Mutating a minibinder against a Megasphaera winged helix protein

The target is a winged helix-turn-helix domain-containing protein from an uncultured Megasphaera species.

Target sequence: RTRGEVLQQTTSYTIRDLTIDKEKFTVLRGQQPIALTPTEFNLLLVLASAPDRVFSRMQLVDKVQGGYGFEGYERTIDTHIRNLRKKLEPDPAHPTYILTVYGIGYKFNGGAHEES

Starting binder: DEAKRADYARLVREDHELMAALAEKARAISGGVELPEELRRRMAEASGLLSRPDFLDLSDAEKEEILDKADDVLEALEARIPQLQEEARRRAQ

The predicted pose of the binder on its target:
Amino acid sequence: RTRGEVLQQTTSYTIRDLTIDKEKFTVLRGQQPIALTPTEFNLLLVLASAPDRVFSRMQLVDKVQGGYGFEGYERTIDTHIRNLRKKLEPDPAHPTYILTVYGIGYKFNGGAHEES
Amino acid sequence: DEAKRADYARLVREDHELMAALAEKARAISGGVELPEELRRRMAEASGLLSRPDFLDLSDAEKEEILDKADDVLEALEARIPQLQEEARRRAQ
């Protein structure tokens, strides 16, 4: 294990047609910039880093609140996901990136479930 | 789908509770000073839509639209809380 072992493309990587830059907190969908809050970006990063894995709301809270939550009272993960979808999805009512697994949680659609 | 309806029912309940809690917190911090008129109006509209007895029977698109309005209000309330805390801190010097 080396000090520089992180993926050599950790500053920017691509999944589906999204280009995510961890250092700039920027996201492109194709060529289109998508402006996200830090919380929305971290949610996307957590989900997109493990495509098709279903995360419960509790798991997402643990990954996001530890770094960026407001002290005291905070919005739920569900409200943050809705805001993320509004900015990321071409049609937030029919999401294709951030999917709900009802009764369980959310996942990033890695494309393995898309029609060919 | 039963799980989908249960998720929407939970979202409505949680948004209502959070909106009320944030409004109460803002009022407590400001010593009863009212929130901006526009925000109060948006809060009343969102609360009314969330309280519709037929909410769960609306189309998915309509449900999402109502929840989106509620999220915008929650975002505005959350942004206001730190501002009010800072103002109160400065006045207490």
């Amino acid at each position: 294990r080396t000090r520089g072992e992180v993926l050599q493309q950790t500053t920017s990587y691509t999944i589906r047609d999204l280009t995510i830059d961890k250092e700039k907190f920027t996201v492109l969908r194709g060529q289109q910039p998508i402006a996200l809050t830090p919380t929305e970006f971290n949610l996307l990063l957590v989900l997109a880093s493990a495509p098709d894995r279903v995360f419960s709301r509790m798991q997402l809270v643990d990954k996001v609140q530890g770094g960026y939550g407001f002290e005291g009272y905070e919005r739920t993960i569900d409200t943050h996901i809705r805001n993320l979808r509004k900015k990321l999805e071409p049609d937030p009512a029919h999401p294709t990136y951030i999917l709900t697994v009802y009764g369980i949680g959310y996942k990033f659609n890695g494309g393995a479930h898309e029609e060919s | 789908d039963e799980a989908k309806r249960a998720d929407y029912a939970r979202l409505v309940r949680e948004d209502h509770e959070l909106m009320a809690a944030l409004a109460e917190k803002a009022r407590a911090i400001s010593g009863g000073v009212e929130l901006p008129e526009e925000l109060r109006r948006r809060m009343a509209e969102a609360s009314g839509l969330l309280s519709r007895p037929d909410f769960l029977d609306l189309s998915d698109a309509e449900k999402e639209e109502i929840l989106d309005k509620a999220d915008d209000v929650l975002e505005a309330l959350e942004a206001r809380i730190p501002q009010l805390q800072e103002e109160a801190r400065r006045r207490a010097q």

Nothing here is measured in a laboratory: every structure and every outcome is a computer prediction.

Problem: The incumbent, or best design so far, is the starting binder. What does Glu75Leu, in its third helix, do?

Solution: Predicted binding is about the same, so the incumbent stays. Glu75 lies against target Arg75, whereas leucine finds no consistent partner. The salt bridges from binder Arg10 to target Asp78 and binder Asp72 to target Lys86 also disappear, and the contacts do not explain why this costs so little.

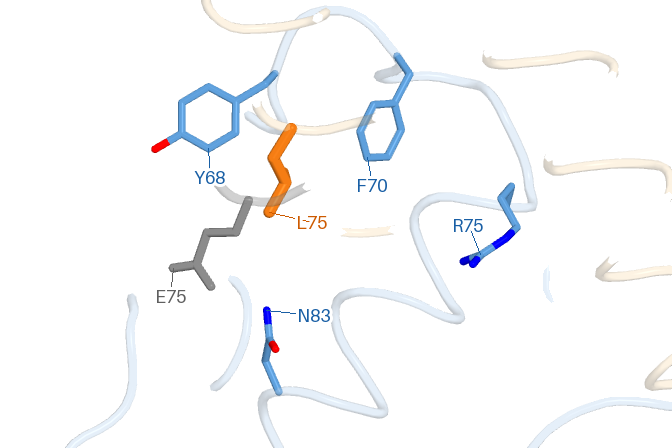
Glu75Leu near target Arg75 and Asn83, with the old side chain gray, the new one orange and target residues blue. Each close-up shows one of several predicted models, with close polar atoms joined by dashes; only those that persist from model to model count as bonds in the text.

Problem: How does Ala3Gly, early in the binder's first helix, compare?

Solution: The mutant scores below the incumbent and is dropped. Ala3 rests on Tyr102 in a target loop, and with glycine the binder cannot be placed reliably. Losing the methyl group may both remove that contact and loosen the helix.

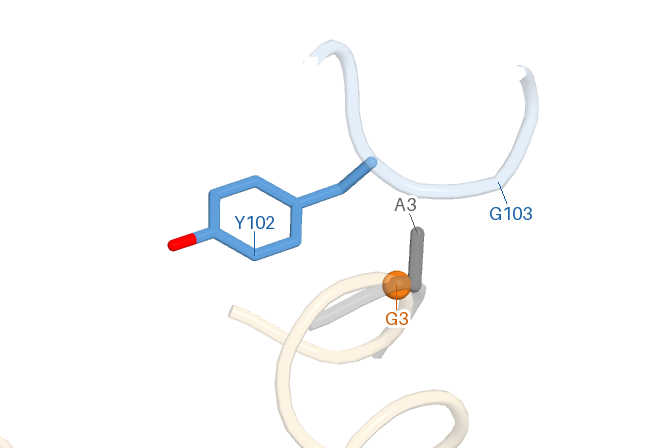
Ala3Gly, overlaid on the incumbent's pose, with target Tyr102 and Gly103.

Problem: What happens with Lys4Phe, one residue along?

Solution: Predicted binding is much weaker, and the mutation is discarded. Lys4 also leans on target Tyr102, but the mutant has no dependable docked position. A flexible lysine may fit beside that ring where a rigid phenylalanine cannot.

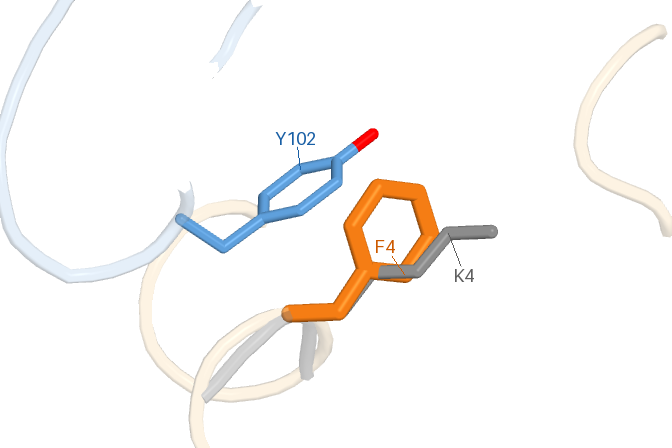
Lys4Phe, overlaid on the incumbent's pose, with target Tyr102.

Problem: What is the effect of Glu75Trp?

Solution: Predicted binding hardly changes, and the incumbent remains. Tryptophan trades the contact with target Arg75 for packing against target Thr79 and His80. Since glutamate, leucine and tryptophan fare alike, this position seems to contribute little in the starting binder.

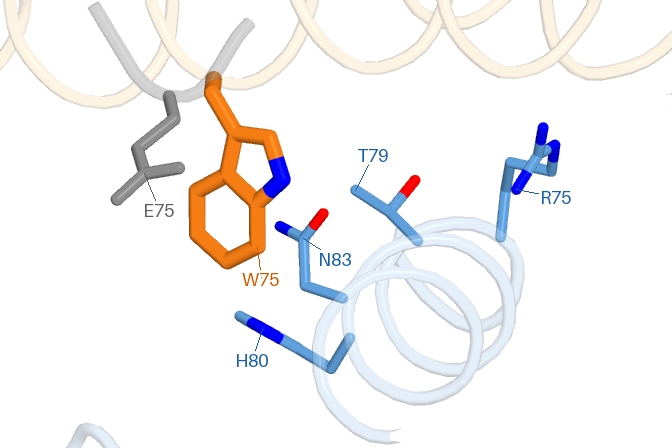
Glu75Trp with target Arg75, Thr79, His80 and Asn83.

Problem: How does Leu67Tyr, in the third helix, fare?

Solution: It is predicted to diminish binding and is not kept. Leu67 lies against Arg82 on a target helix, while the mutant's placement is uncertain. The long hydrocarbon stem of an arginine offers a nonpolar surface, which leucine may match better than a larger ring does.

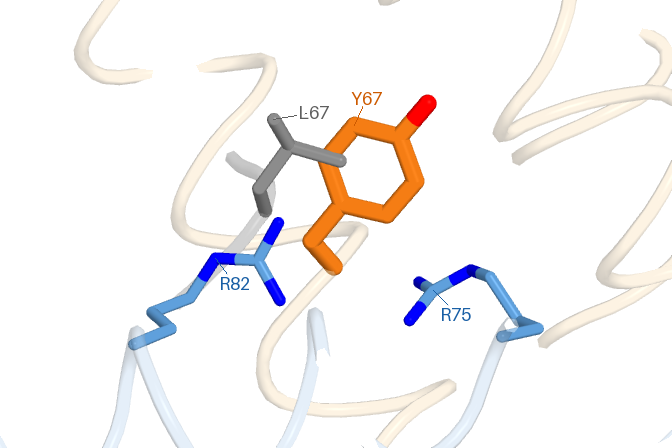
Leu67Tyr with target Arg75 and Arg82.

Problem: Binder Arg10 sits in the first helix. What does Arg10Tyr do?

Solution: This mutant scores far below the incumbent and is set aside. Arg10 forms a salt bridge with target Asp78 and packs against target Arg57 despite their shared charge. No trustworthy complex emerges with tyrosine, plausibly because it cannot supply the positive charge that Asp78 pairs with.

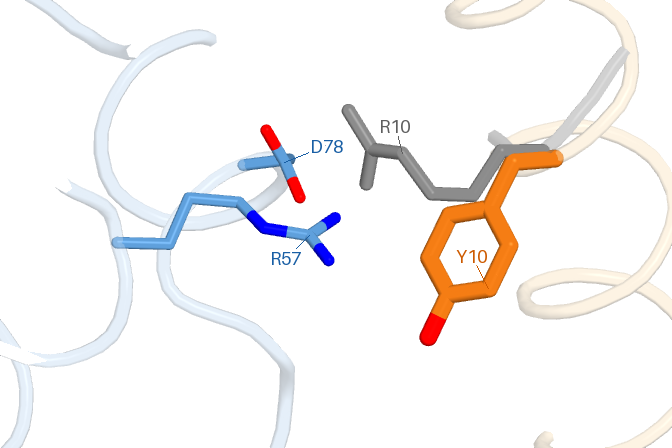
Arg10Tyr, overlaid on the incumbent's pose, with target Arg57 and Asp78.

Problem: What follows from Leu18Tyr, further along the first helix?

Solution: Predicted binding is stronger, and this mutant becomes the incumbent. Leu18 touches target Tyr73, Glu74 and Arg75, whereas tyrosine packs only on Arg75. An aromatic ring can interact favorably with arginine, which may help, but the contacts alone do not account for the gain.

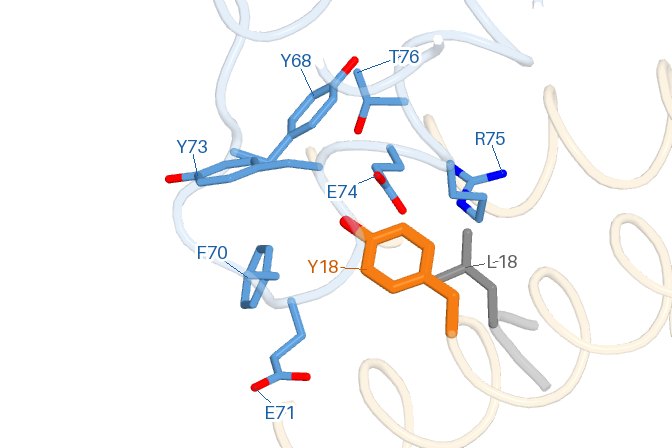
Leu18Tyr with target residues including Tyr73, Glu74, Arg75 and Thr76.

Problem: With Tyr18 in place, what does Asp15Ser do one helical turn away?

Solution: It is predicted to boost binding greatly, giving a new incumbent that carries both mutations. Asp15 makes a salt bridge with target Arg75, and serine replaces it with a hydrogen bond. Binder Leu11 now packs on Arg75 too, and binder Tyr18 reaches target Tyr73. Binder Glu64 gains a backbone hydrogen bond with target Arg82, while binder Asp7 loses one with target Gly103. The smaller, neutral serine may let Arg75 settle among its neighbors in a way that outweighs the lost charge pair.

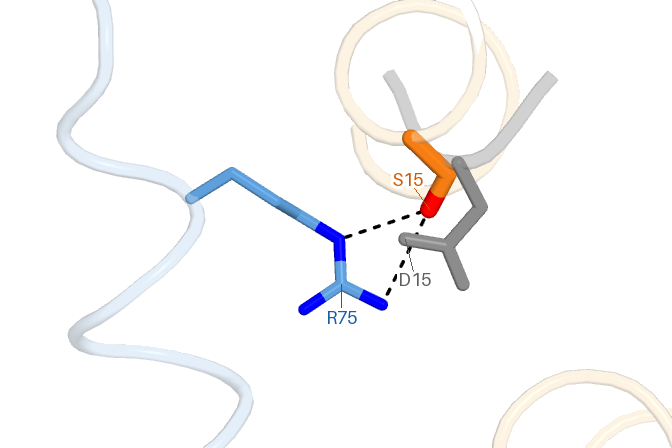
Asp15Ser with target Arg75.

Problem: How does Ala70Gln, in the third helix, compare with this incumbent?

Solution: Predicted binding is far weaker, so alanine stays. Ala70 only grazes target Arg75, and glutamine makes no lasting contact with the target. The binder shifts: its Leu11, Glu14 and Ser15 all lose hold of Arg75, although its Glu78 gains a salt bridge there. A small residue at position 70 probably leaves the arginine the room it needs.

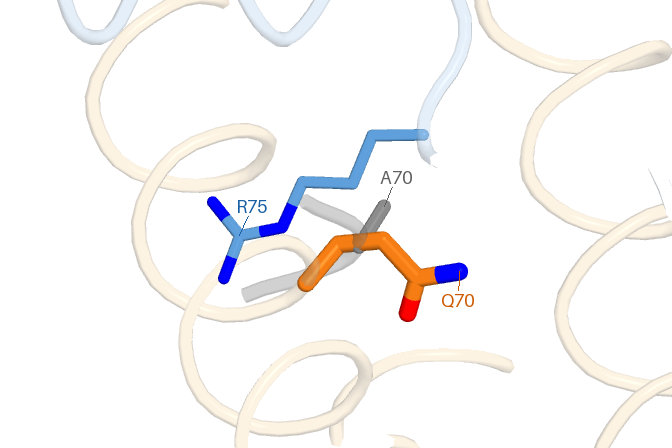
Ala70Gln with target Arg75.

Problem: What does the charge reversal Arg10Glu do?

Solution: The mutant scores far below the incumbent and is rejected. Arginine's contacts with target Arg57 and Asp78 vanish, and glutamate forms no steady ones, even with the oppositely charged Arg57. Binder Leu11, Ser15 and Asp71 also lose interactions with target Arg75. Together with Arg10Tyr, this suggests that pairing with Asp78 matters more than avoiding repulsion from Arg57.

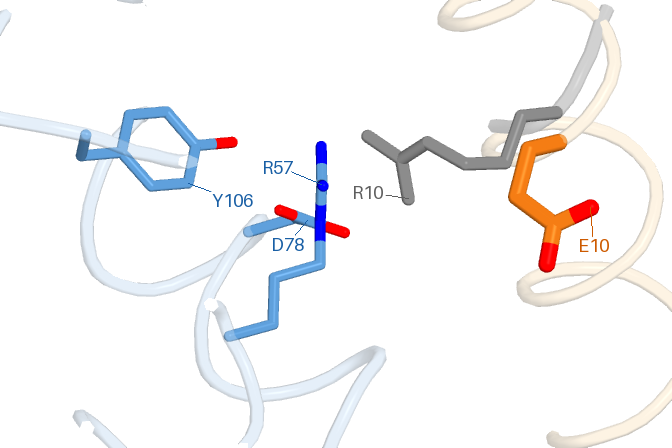
Arg10Glu with target Arg57, Asp78 and Tyr106.

Problem: What is the result of Leu11Tyr, next door in the first helix?

Solution: It is predicted to diminish binding sharply, and leucine is retained. Both side chains pack against target Arg75 and Asp78, so the partners at this position do not explain the drop. Binder Glu14 does end up near target Glu74, a like-charge encounter that may reflect a poorer fit around the ring.

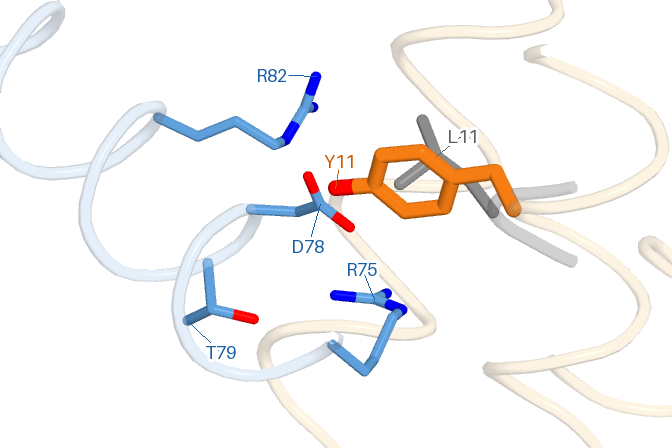
Leu11Tyr with target Arg75, Asp78, Thr79 and Arg82.

Problem: And Leu11Phe, the same ring without the hydroxyl?

Solution: Predicted binding is again much weaker, leaving the incumbent in place. Phenylalanine keeps leucine's contact with target Asp78 but loses target Arg75. Binder Glu14 again approaches target Glu74, and a new hydrogen bond from binder Tyr18 to target Thr76 does not compensate. The two mutants implicate the ring's bulk or shape rather than the hydroxyl.

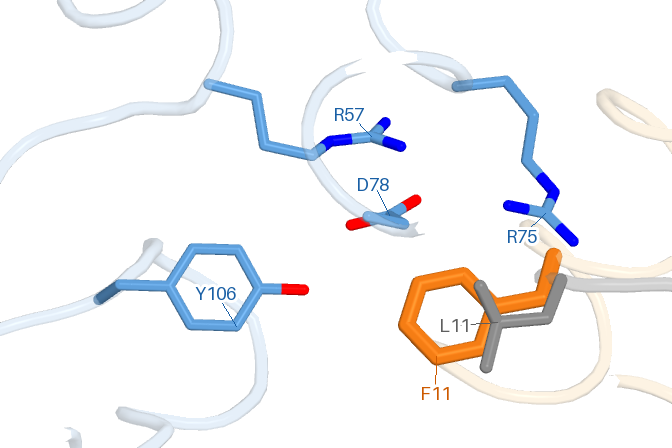
Leu11Phe with target Arg57, Arg75, Asp78 and Tyr106.

Problem: Asp71Glu lengthens an acidic side chain in the third helix by one carbon. What happens?

Solution: The mutant falls far below the incumbent in predicted binding and is dropped. Asp71 forms salt bridges with both target Arg75 and Arg82 and hydrogen-bonds to target Thr79. Glutamate keeps the Arg75 bridge and still touches Thr79, but gives up the other two bonds and hydrogen-bonds to target Asn83. Binder Leu11, Glu14 and Ser15 also lose Arg75. The right charge is apparently not enough without the right reach.

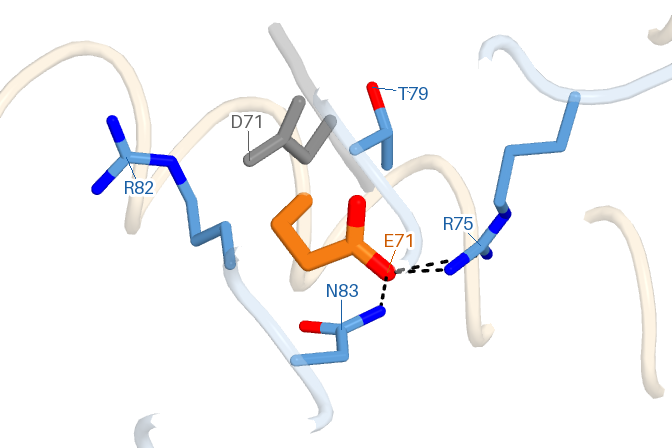
Asp71Glu with target Arg75, Thr79, Arg82 and Asn83.

Problem: How does Tyr18Gln fare?

Solution: Predicted binding is much weaker, so tyrosine stays. In the incumbent, Tyr18 spreads across target Tyr73, Arg75 and Thr76, while glutamine touches only Arg75. Since tyrosine also outperforms leucine here, a broad, flat ring seems to suit this patch best.

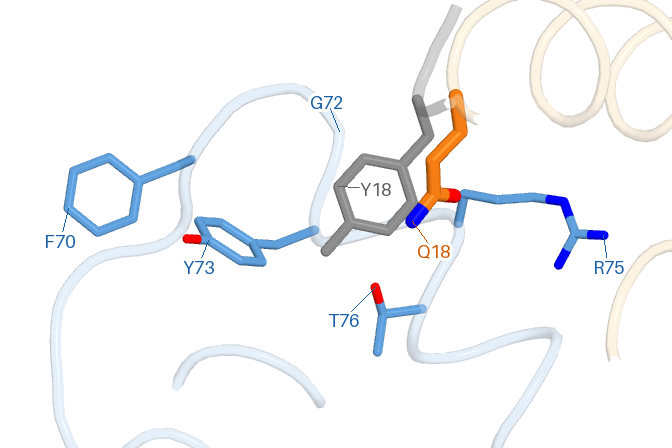
Tyr18Gln with target Phe70, Gly72, Tyr73, Arg75 and Thr76.

Problem: What does Glu78Lys do, late in the third helix?

Solution: It is predicted to diminish binding and is not adopted. Glu78 hydrogen-bonds to target Thr76, whereas lysine merely brushes target Thr76 and His80. Binder Leu67 also loses target Arg82, and binder Glu75 its hydrogen bond to target Asn83. Lysine cannot accept a hydrogen bond through its side chain, and its charge may be unwelcome on this arginine-rich face.

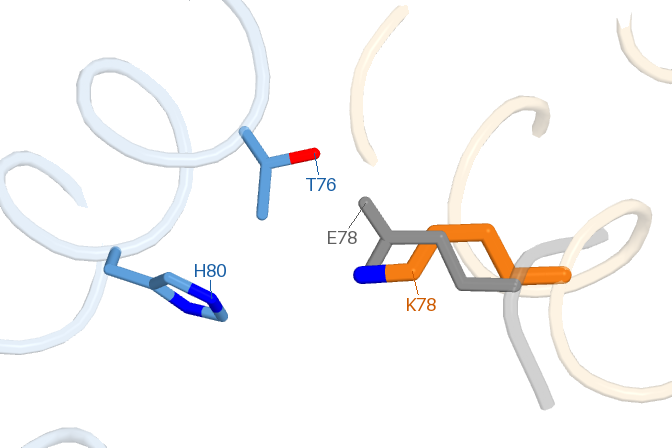
Glu78Lys with target Thr76 and His80.

Problem: Leu67Glu places an acid beside target Arg82. What is the outcome?

Solution: The mutant scores far below the incumbent and is discarded. Glutamate packs on Arg82 as leucine does and even adds a salt bridge. However, binder Leu11 loses target Asp78, and binder Glu14 nears target Glu74. Binder Glu64, Asp68 and Asp71 already pair with Arg82 in the incumbent, so another acid may add little. As with Leu67Tyr, leucine's compact nonpolar shape seems the better fit.

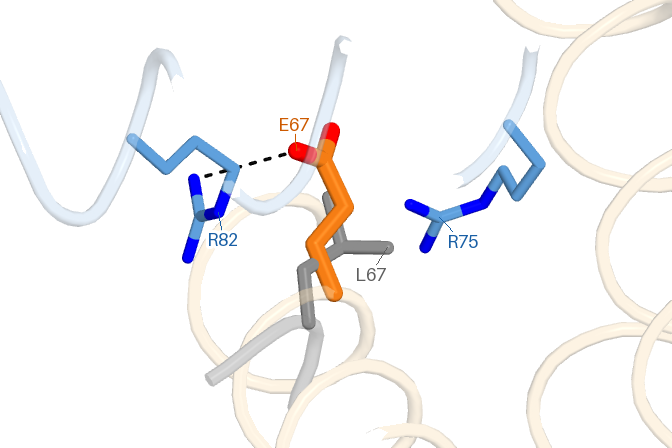
Leu67Glu with target Arg75 and Arg82.

Problem: What does Ala21Gly, in the first helix, do?

Solution: Predicted binding is far weaker, and alanine is kept. Ala21 touches Tyr73 in a target loop, while glycine makes no stable contact. Binder Leu11 and Ser15 lose target Arg75, and binder Glu14 loses its salt bridge to target Arg57. Such widespread changes may reflect a more flexible helix as well as the missing methyl group.

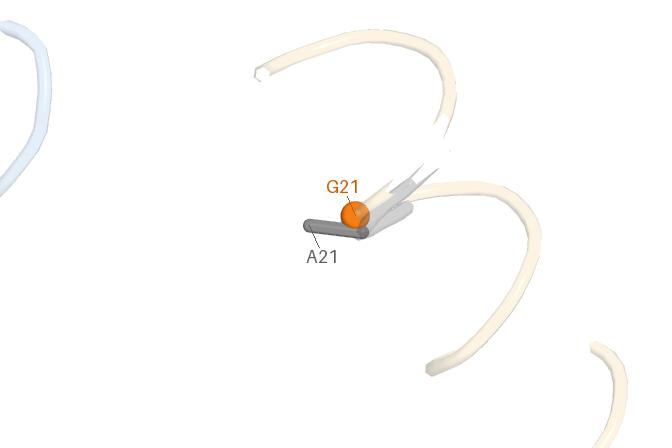
Ala21Gly, with the incumbent overlaid on the mutant's pose and no target residue near enough to draw.

Problem: How does Asp71Leu compare?

Solution: It is predicted to diminish binding greatly, so the incumbent stands. Leucine is close to aspartate in shape but only packs against target Arg82, giving up both salt bridges and the hydrogen bond to target Thr79. Binder Leu11 and Glu14 also lose target Arg75. Read alongside Asp71Glu, this suggests that the site needs both a negative charge and a short side chain.

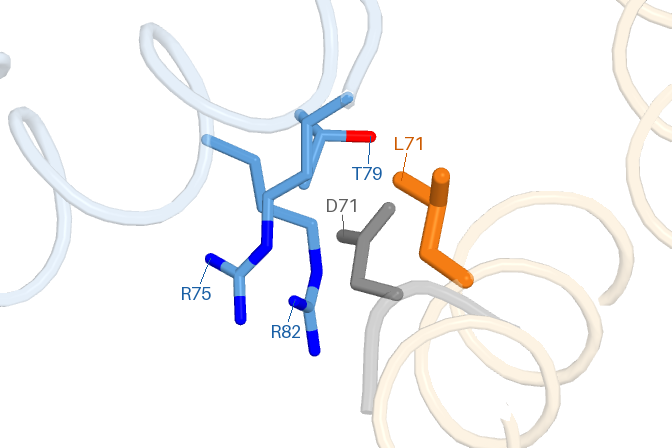
Asp71Leu with target Arg75, Thr79 and Arg82.

The best design overall carries Leu18Tyr and Asp15Ser. Its predicted binding is much stronger than that of the starting binder, and its interface is modelled with confidence.

Final binder: DEAKRADYARLVRESHEYMAALAEKARAISGGVELPEELRRRMAEASGLLSRPDFLDLSDAEKEEILDKADDVLEALEARIPQLQEEARRRAQ

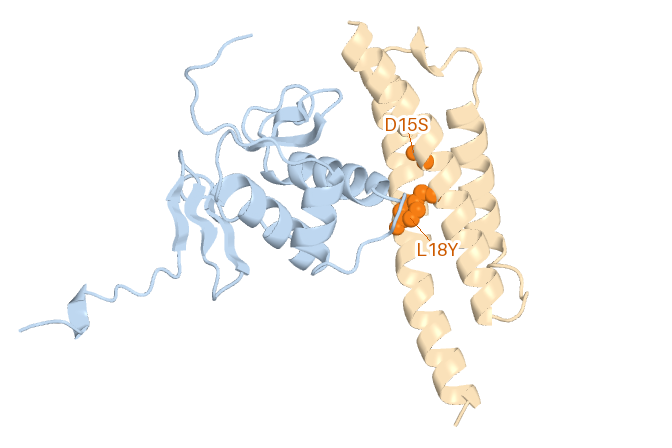
The whole final complex, with the target pale blue, the binder pale orange and the side chains that differ from the start as orange spheres.

The predictions favor a binder that surrounds target Arg75 from two helices. On the binder's first helix, that means a leucine at 11, a small neutral hydrogen-bonding serine at 15, and an aromatic tyrosine at 18, which also covers target Tyr73 and Thr76. On the third, it means a small alanine at 70 and a short acid, Asp71, linking target Arg75, Thr79 and Arg82.

Around this center, they favor binder Arg10 paired with target Asp78, binder Leu67 against target Arg82, and binder Glu78 bonded to target Thr76. The target's loop tyrosines take modest packing partners: binder Ala3 and Lys4 on Tyr102, and binder Ala21 on Tyr73. Binder position 75 appears tolerant, at least in the starting design.

The predictions disfavor aromatic rings at binder positions 4, 10, 11 and 67, glycine at 3 and 21, longer side chains at 70 and 71, and charge reversals at 10 and 78. Although this face of the target is rich in arginine, acids at binder positions 10, 15 and 67 all score below a basic or neutral residue, so the predictions favor close fit and well-placed charges over simply adding negative charge.